Biochemist: What are we starting from?

Structural biologist: The target is an HPt domain-containing protein from Gammaproteobacteria: MLMVWNRTLTGNDPQIEALCRRYIASLGDKRAALEAAWRGCCADGDRESALRELASLAHRLAGSAGSYGFDELGLQARNVDRLASILLANPASTAGKNLAFEVTGLLDAIDAARQQS

Biochemist: And the 75-residue minibinder begins as: SPPRAPIEVLRRLSRGEISAREAAREFIAFIRAARDPEHDDILREAEEAERREVVDADRVQSLLEELYELQINDV

Predicted starting complex, target first:
Amino acid sequence: MLMVWNRTLTGNDPQIEALCRRYIASLGDKRAALEAAWRGCCADGDRESALRELASLAHRLAGSAGSYGFDELGLQARNVDRLASILLANPASTAGKNLAFEVTGLLDAIDAARQQS
Amino acid sequence: SPPRAPIEVLRRLSRGEISAREAAREFIAFIRAARDPEHDDILREAEEAERREVVDADRVQSLLEELYELQINDV
């Protein structure tokens, strides 16, 4: 027996709210991956590989945050994706001057979203 | 204006506030704009659903939920 709501009675608002809560709960793992990739970007080692990972994680987060209606989080993730991608294409770019600030802002935005749950 | 976030499309579809075809179109527009190759199969299925003479609301809802499960489990 389904205890779930159906479309003909009240819509799926409780089920949709449960999806949003599950997404917020998933942000911890996403944050950890972003932070690890960022540490790789700052460490001695394969910076190009770490930047690719950072850009990939940020791109996916921008999409998922947008999908769930977390527009500000999505925008901040998109900014990190953009800056990391510019650096991958042109290591001499000045985009690197702002990347640390944007990554810090993104991690803080994730923390804020998790606390609002 | 930009497409609604898929979560809002799902809410409106589940409340009967938009048609299944409208929901499919909004969903397709969002996936295309996101440019994530991991969503290509879902996009193809959503396009197929939207092209049918009668668009099945349960099918569109299932595809939206499939995207959400992917995004929850993604790292």

How does it sit?

Structural biologist: Its first and fourth helices lie against a mostly helical face around target I16, L19, Y23, S67 and Y68. Its second helix meets target G66 and S67, while a loop and the tail reach target H59, R60 and K30. These structures and all binding effects are computed, with nothing measured.

Biochemist: We begin with R35→W + Q61→L + E69→A. Binder R35 makes a backbone hydrogen bond with target H59, Q61 hydrogen-bonds to target N12, and E69 pairs with target R22. Is this a predicted upgrade?

Structural biologist: No, it's a large downgrade. The binder shifts: W35 finds no lasting partner, L61 meets target L19, and A69 makes a backbone hydrogen bond with target R60. Losing three polar links may explain it, but no one mutation can be blamed.

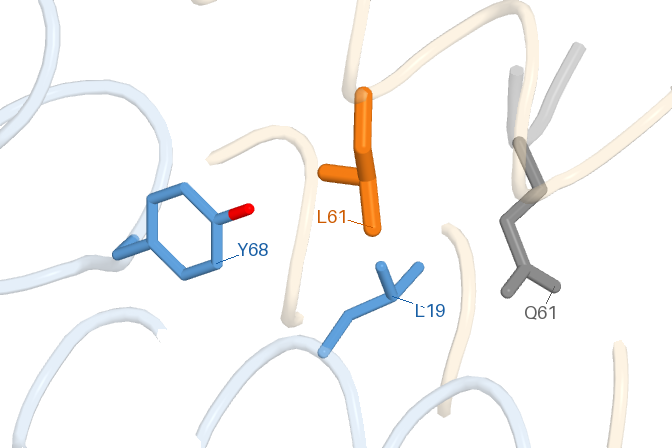
Q61→L near target L19 and Y68, with the old binder overlaid on the new pose; old side chains are gray, new ones orange and target residues blue. Here and below, any dashes link polar atoms that lie close in one sampled model; a bond that most other predictions lack is treated as absent in the text.

Biochemist: How does R35→Q, at that same contact with target H59, affect the computed favourability of binding?

Structural biologist: It's essentially unaffected. Glutamine keeps the backbone hydrogen bond, so arginine's charge seems dispensable. The starting design remains the current lead.

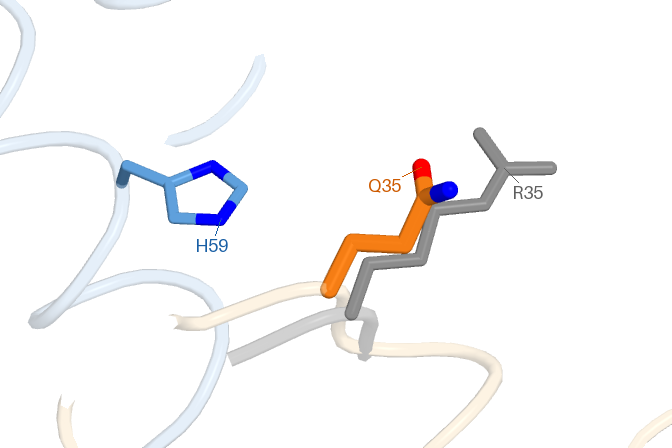
R35→Q beside target H59.

Biochemist: In S14→D + A29→D + L70→R, only binder S14 starts with a stable contact, against target N12. Is the variant predicted to bind less well?

Structural biologist: No, about as well, and it isn't kept. None of the new charges engages the target, and the lost contact appears minor.

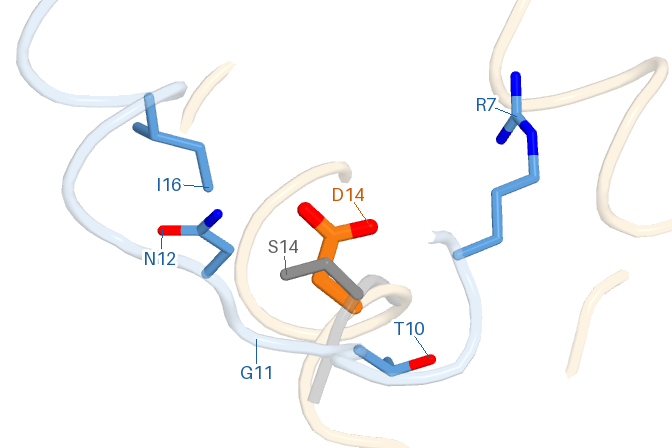
S14→D with target R7, T10, G11, N12 and I16.

Biochemist: Next is L10→I + F30→I + I72→V. Binder L10 rests on target I16, F30 on target G66 and S67, and I72 on target R22 and Y23, with a backbone bond to target K30. Predicted binding: up, down or flat?

Structural biologist: Far down, and the complex can't be placed reliably. Reshaping three packing residues together may spoil the fit, but there are no trustworthy contacts to check.

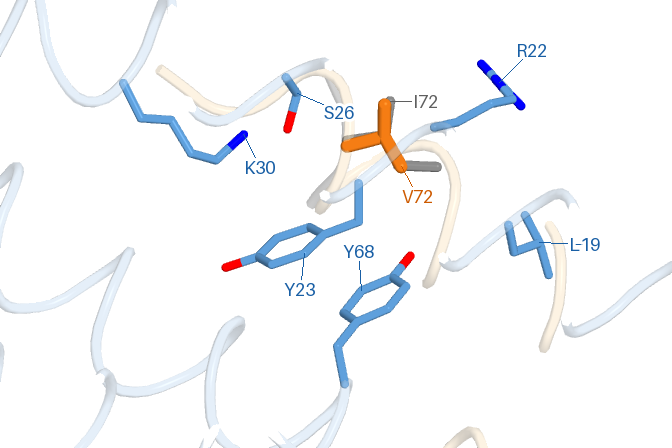
I72→V among target L19, R22, Y23, S26, K30 and Y68.

Biochemist: Is R35→M, again at the backbone link to target H59, a predicted upgrade?

Structural biologist: No, a steep downgrade, with no dependable binding arrangement. Since glutamine is tolerated, perhaps a long hydrophobic side chain unsettles this binder loop.

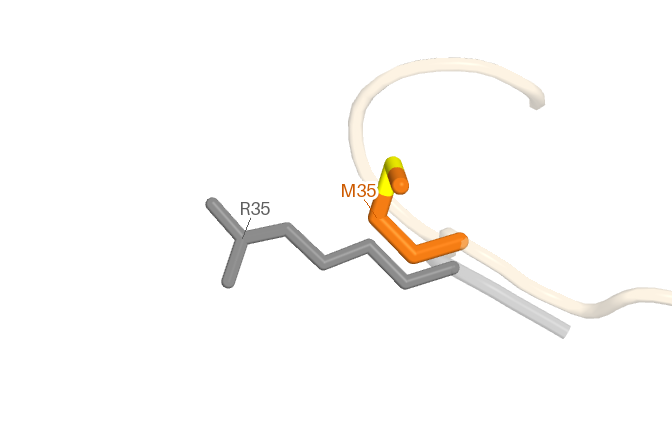
R35→M overlaid on the earlier design's pose, with no target residue near enough to draw.

Biochemist: L70→F changes a fourth-helix residue with no regular target partner. What happens to the modelled favourability of binding?

Structural biologist: It hardly moves. The ring doesn't engage the target either, so its extra surface presumably goes unused. The current lead stands.

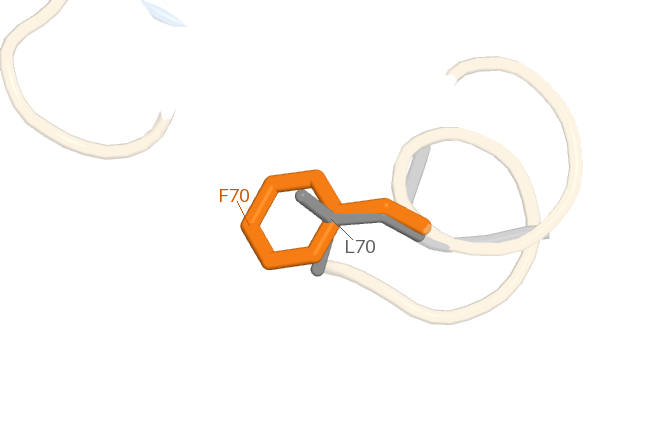
L70→F, with no target residue within drawing range.

Biochemist: Take A34→F + A57→P + D74→E. Binder A34 has a backbone bond to target H59, and A57 grazes target R7. Binder D74 has a backbone bond to target K30 and a salt bridge with target R60. Should this bind less well?

Structural biologist: No, it's predicted to bind better, and becomes the current lead. F34 lies on target G63, P57 has no lasting contact, and E74 keeps the K30 bond while resting against target R60. Glycine leaves the helix surface open for a flat ring, so F34 plausibly helps, though the three mutations share the credit.

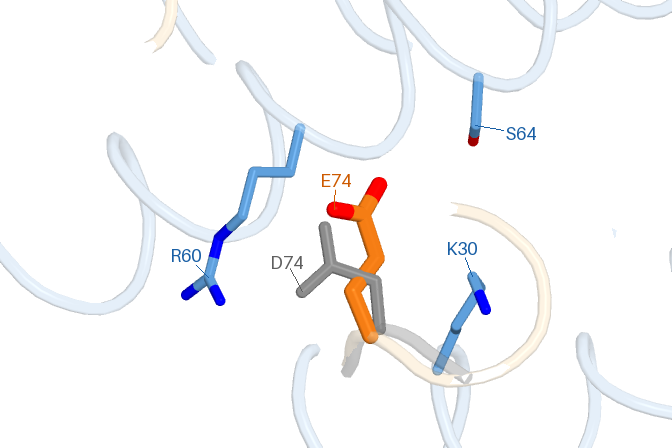
D74→E with target K30, R60 and S64.

Biochemist: Then E74→Q, at those contacts with target K30 and R60. Is predicted binding up, down or flat?

Structural biologist: Flat, so E74 stays. Neutral glutamine keeps both contacts, suggesting that backbone and packing count for more here than charge.

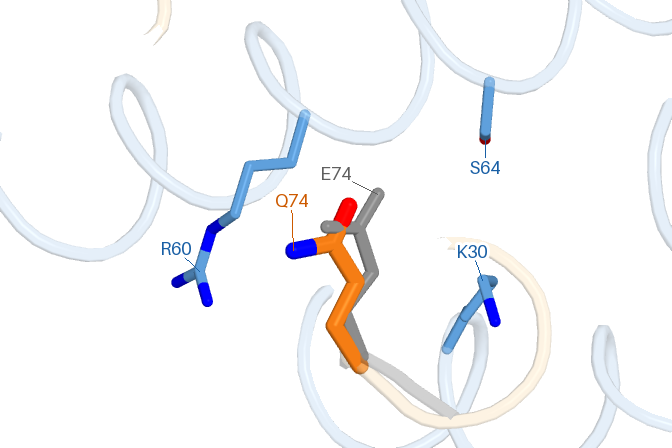
E74→Q with target K30, R60 and S64.

Biochemist: Consider I7→T + F30→N + F34→Y. Binder I7 nestles against target I16, C20 and Y68 and bonds backbone to backbone with target S67. The two binder rings cover target G63, G66 and S67. A predicted upgrade?

Structural biologist: No, a downgrade. T7 loses target C20 and N30 disengages. Y34 adds target A62 and a backbone bond to target H59, and binder D36 pairs with target R60, but these gains apparently can't replace the lost hydrophobic packing.

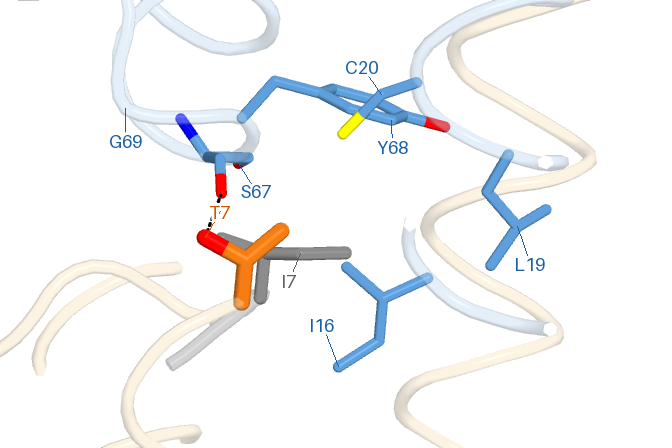
I7→T with target I16, L19, C20, S67, Y68 and G69.

Biochemist: In the current lead, binder R35 only brushes target H59. How does R35→I affect computed favourability?

Structural biologist: It drops sharply, and the binder's placement becomes uncertain. So slight a contact can't explain that. As with methionine, a sizeable hydrophobic residue may suit the loop poorly.

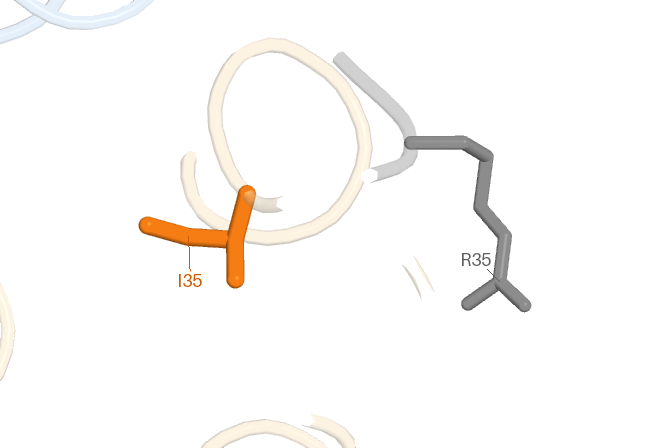
R35→I overlaid on the earlier design's pose, with no target residue close enough to show.

Biochemist: Now Y68→I, on the binder's fourth helix. That tyrosine lies against target L19 and the target's own Y68, with a backbone hydrogen bond to the latter. Is the variant predicted to bind less well?

Structural biologist: No, far better, and it becomes the current lead. Isoleucine keeps all those contacts. Binder A5 and I7 also settle against target S67, and binder E65 hydrogen-bonds to target Q15. A more compact hydrophobic side chain probably lets its neighbours seat more closely.

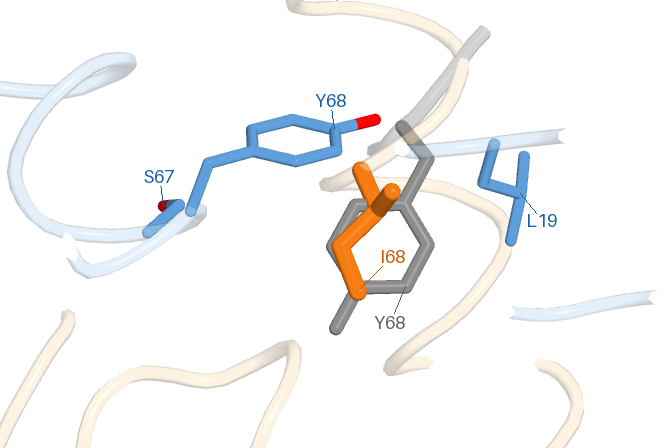
Binder Y68→I against target L19, S67 and Y68.

Biochemist: What about L10→I + R35→A + E38→D? Binder L10 touches target I16, R35 has its backbone bond to target H59 in this lead, and E38 skims target R60. Up, down or flat in the prediction?

Structural biologist: Flat, so nothing is kept. I10 disengages and A35 only grazes target H59, while D38 forms a salt bridge with target R60. Binder R15 loses its pairing with target D13, but binder I7 gains target L19. Gains and losses may cancel.

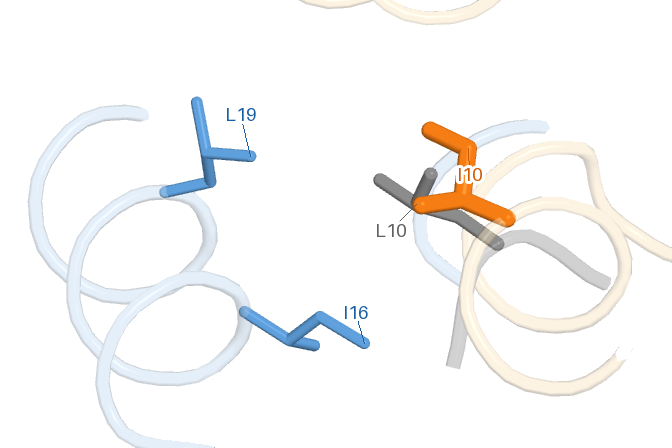
L10→I near target I16 and L19.

Biochemist: In A5→S + E17→G + F34→A, binder A5 sits on target S67, E17 has no stable partner, and F34 covers target G63. Is that a predicted upgrade?

Structural biologist: No, a major downgrade. S5 keeps its contact and G17 still has none, but A34 hardly reaches target H59 or G63. The binder moves, and its I7 loses target C20 and S67. I suspect the missing ring, although glycine could also loosen the binder.

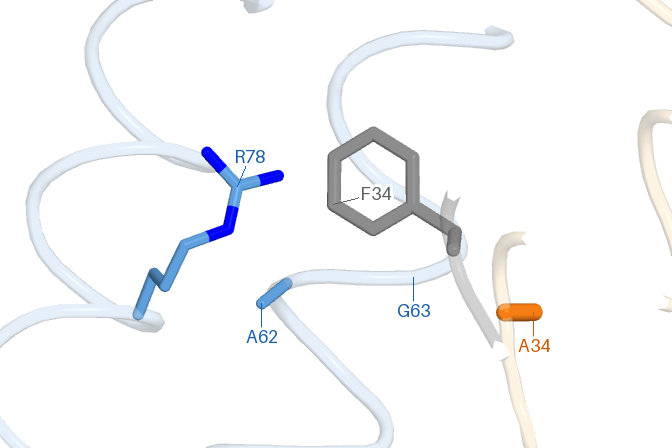
F34→A with target A62, G63 and R78.

Biochemist: Next, E38→L + E65→W + I72→V. Binder E38 skims target R60, E65 bonds to target Q15, and I72 meets target R22, Y23 and K30. How does predicted favourability respond?

Structural biologist: It's about unchanged, and the current lead stays. L38 leans on target R60, W65 spreads over target Q15, I16 and L19, and V72 keeps its partners while adding a backbone bond to target S26. More contact needn't improve the prediction. With V72 and I10 each tolerated in other company, F30→I becomes the likelier problem in their earlier combination.

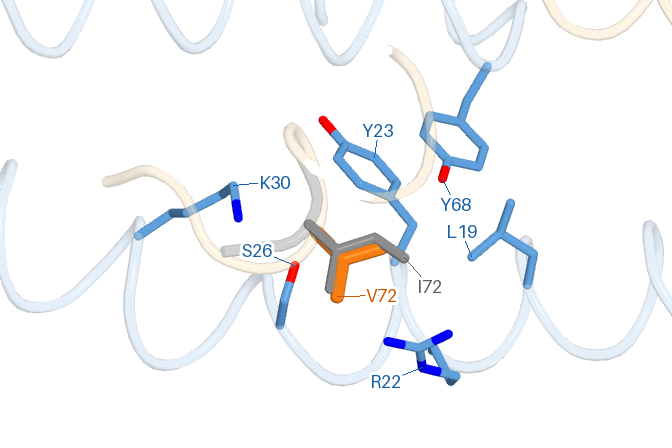
I72→V surrounded by target L19, R22, Y23, S26, K30 and Y68.

Biochemist: With E17→L + F30→Y + D36→F, binder E17 starts without a partner, F30 covers target G66 and S67, and D36 brushes target H59 and R60. Is it expected to bind less well?

Structural biologist: Yes, less well. L17 stays unengaged and F36 lies against target H59 and R60. Y30 keeps its packing and hydrogen-bonds to the backbone of target G63 and S67. These contacts don't explain the decline, though burying a hydroxyl or removing two acidic residues could carry a cost.

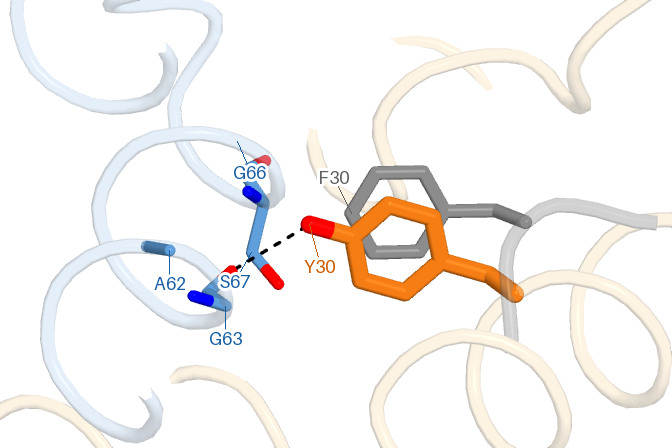
F30→Y with target A62, G63, G66 and S67.

Biochemist: P6→V changes a first-helix residue resting on target S67. Is modelled binding up, down or flat?

Structural biologist: Down. Valine still touches target S67, and binder I7 gains target L9 and L19, but binder F30 loses target G66 and binder E65 loses target Q15. Proline's rigidity may hold the start of the helix in a useful position.

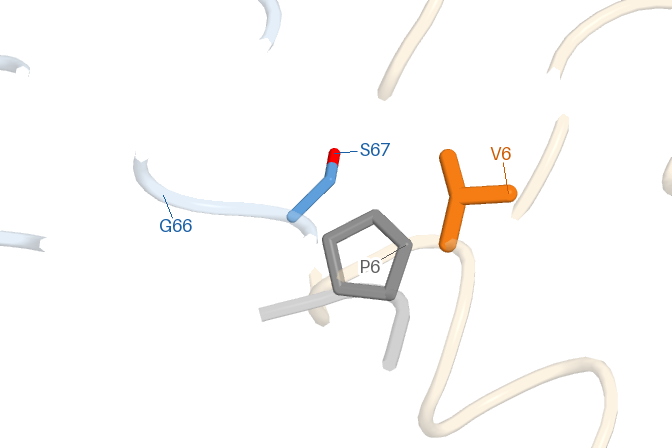
P6→V beside target G66 and S67.

Biochemist: Is I72→D a predicted upgrade? That isoleucine lies on target R22 and Y23, with its backbone bonded to target K30.

Structural biologist: No, a severe downgrade. Aspartate abandons all three, instead touching and hydrogen-bonding to target Y68. Despite the nearby positive charges, this spot seems to want a hydrophobic group against the tyrosine ring and arginine's stalk, as isoleucine or valine supplies.

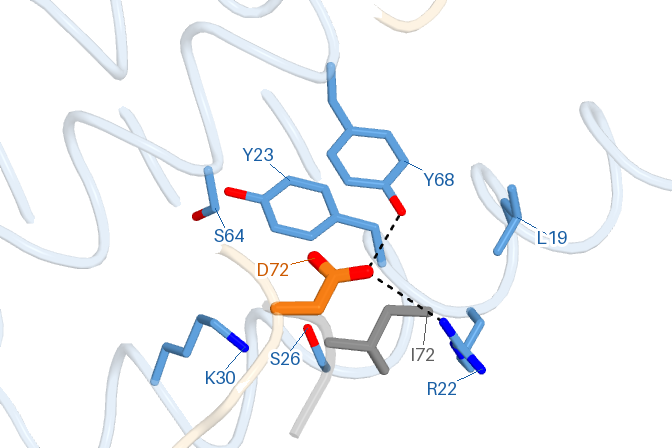
I72→D with target L19, R22, Y23, S26, K30, S64 and Y68.

Biochemist: Take F30→Y + L67→I + E69→I. Binder F30 covers target G66 and S67, L67 grazes target S67, and E69 now rests on target L19. What happens to computed favourability?

Structural biologist: It falls a long way. Y30 bonds to the backbone of target G63 but loses its packing, I67 disengages, and I69 only skims target L19 and R22. Two new beta-branched residues may strain the fourth helix. Tyrosine at binder position 30 is suspect again, but isn't isolated.

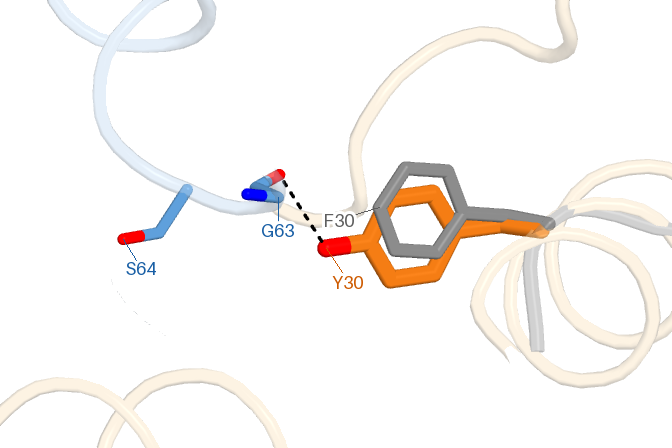
F30→Y near target G63 and S64, with the old binder overlaid on the new pose.

Biochemist: And A5→G + I7→A + R15→K? Binder A5 touches target S67, I7 spans target I16, C20, S67 and Y68, and R15 pairs with target D13. Is this predicted to bind less well?

Structural biologist: Yes, much less well. A7 retains only target Y68, while G5 and K15 scarcely reach their partners. The binder shifts, and its P6, L10 and F30 lose contacts too. Shrinking I7 probably removes an anchor, though the other mutations may contribute.

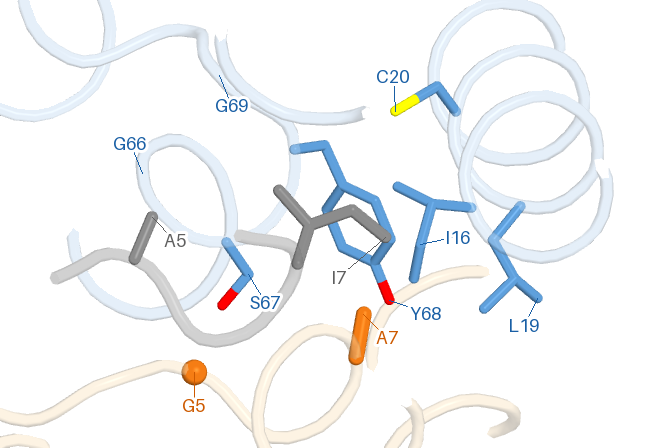
I7→A and A5→G with target I16, L19, C20, G66, S67, Y68 and G69.

Biochemist: Which design comes out best overall?

Structural biologist: The one carrying A34→F + A57→P + D74→E from round seven and Y68→I from round eleven. It has a confidently modelled interface and far better predicted binding than the start: SPPRAPIEVLRRLSRGEISAREAAREFIAFIRAFRDPEHDDILREAEEAERREVVDPDRVQSLLEELIELQINEV

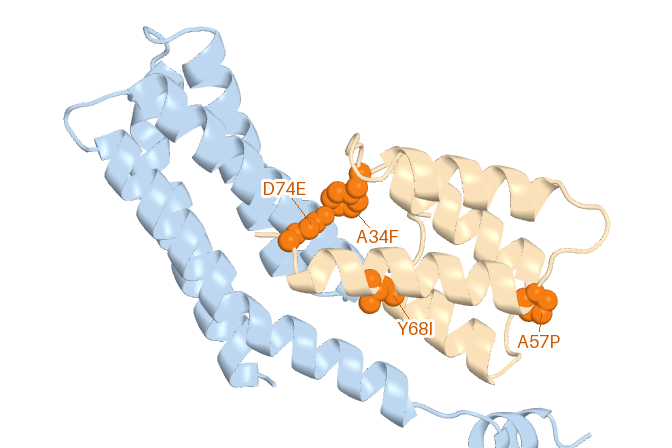
The final complex, with the target pale blue, the binder pale orange and side chains that differ from the start as orange spheres.

Biochemist: So what does this target want from a binder?

Structural biologist: The predictions favor well-fitted hydrophobic packing. That means isoleucine at binder 7 against target I16, C20, S67 and Y68, isoleucine over tyrosine at binder 68 against target L19 and Y68, and isoleucine or valine at binder 72 against target R22 and Y23. They favor proline at binder 6 and phenylalanines at binder 30 and 34 over target G66, S67 and G63, although the evidence for both rings and for I7 comes from combined mutations.

Backbone hydrogen bonds to target K30, H59, S67 and Y68 complete the interface, and charge looks optional at binder 35 and 74. The predictions argue against sizeable hydrophobic residues at binder 35, aspartate at 72 and, more tentatively, smaller residues at 7 or 34 and smaller or more polar ones at 30.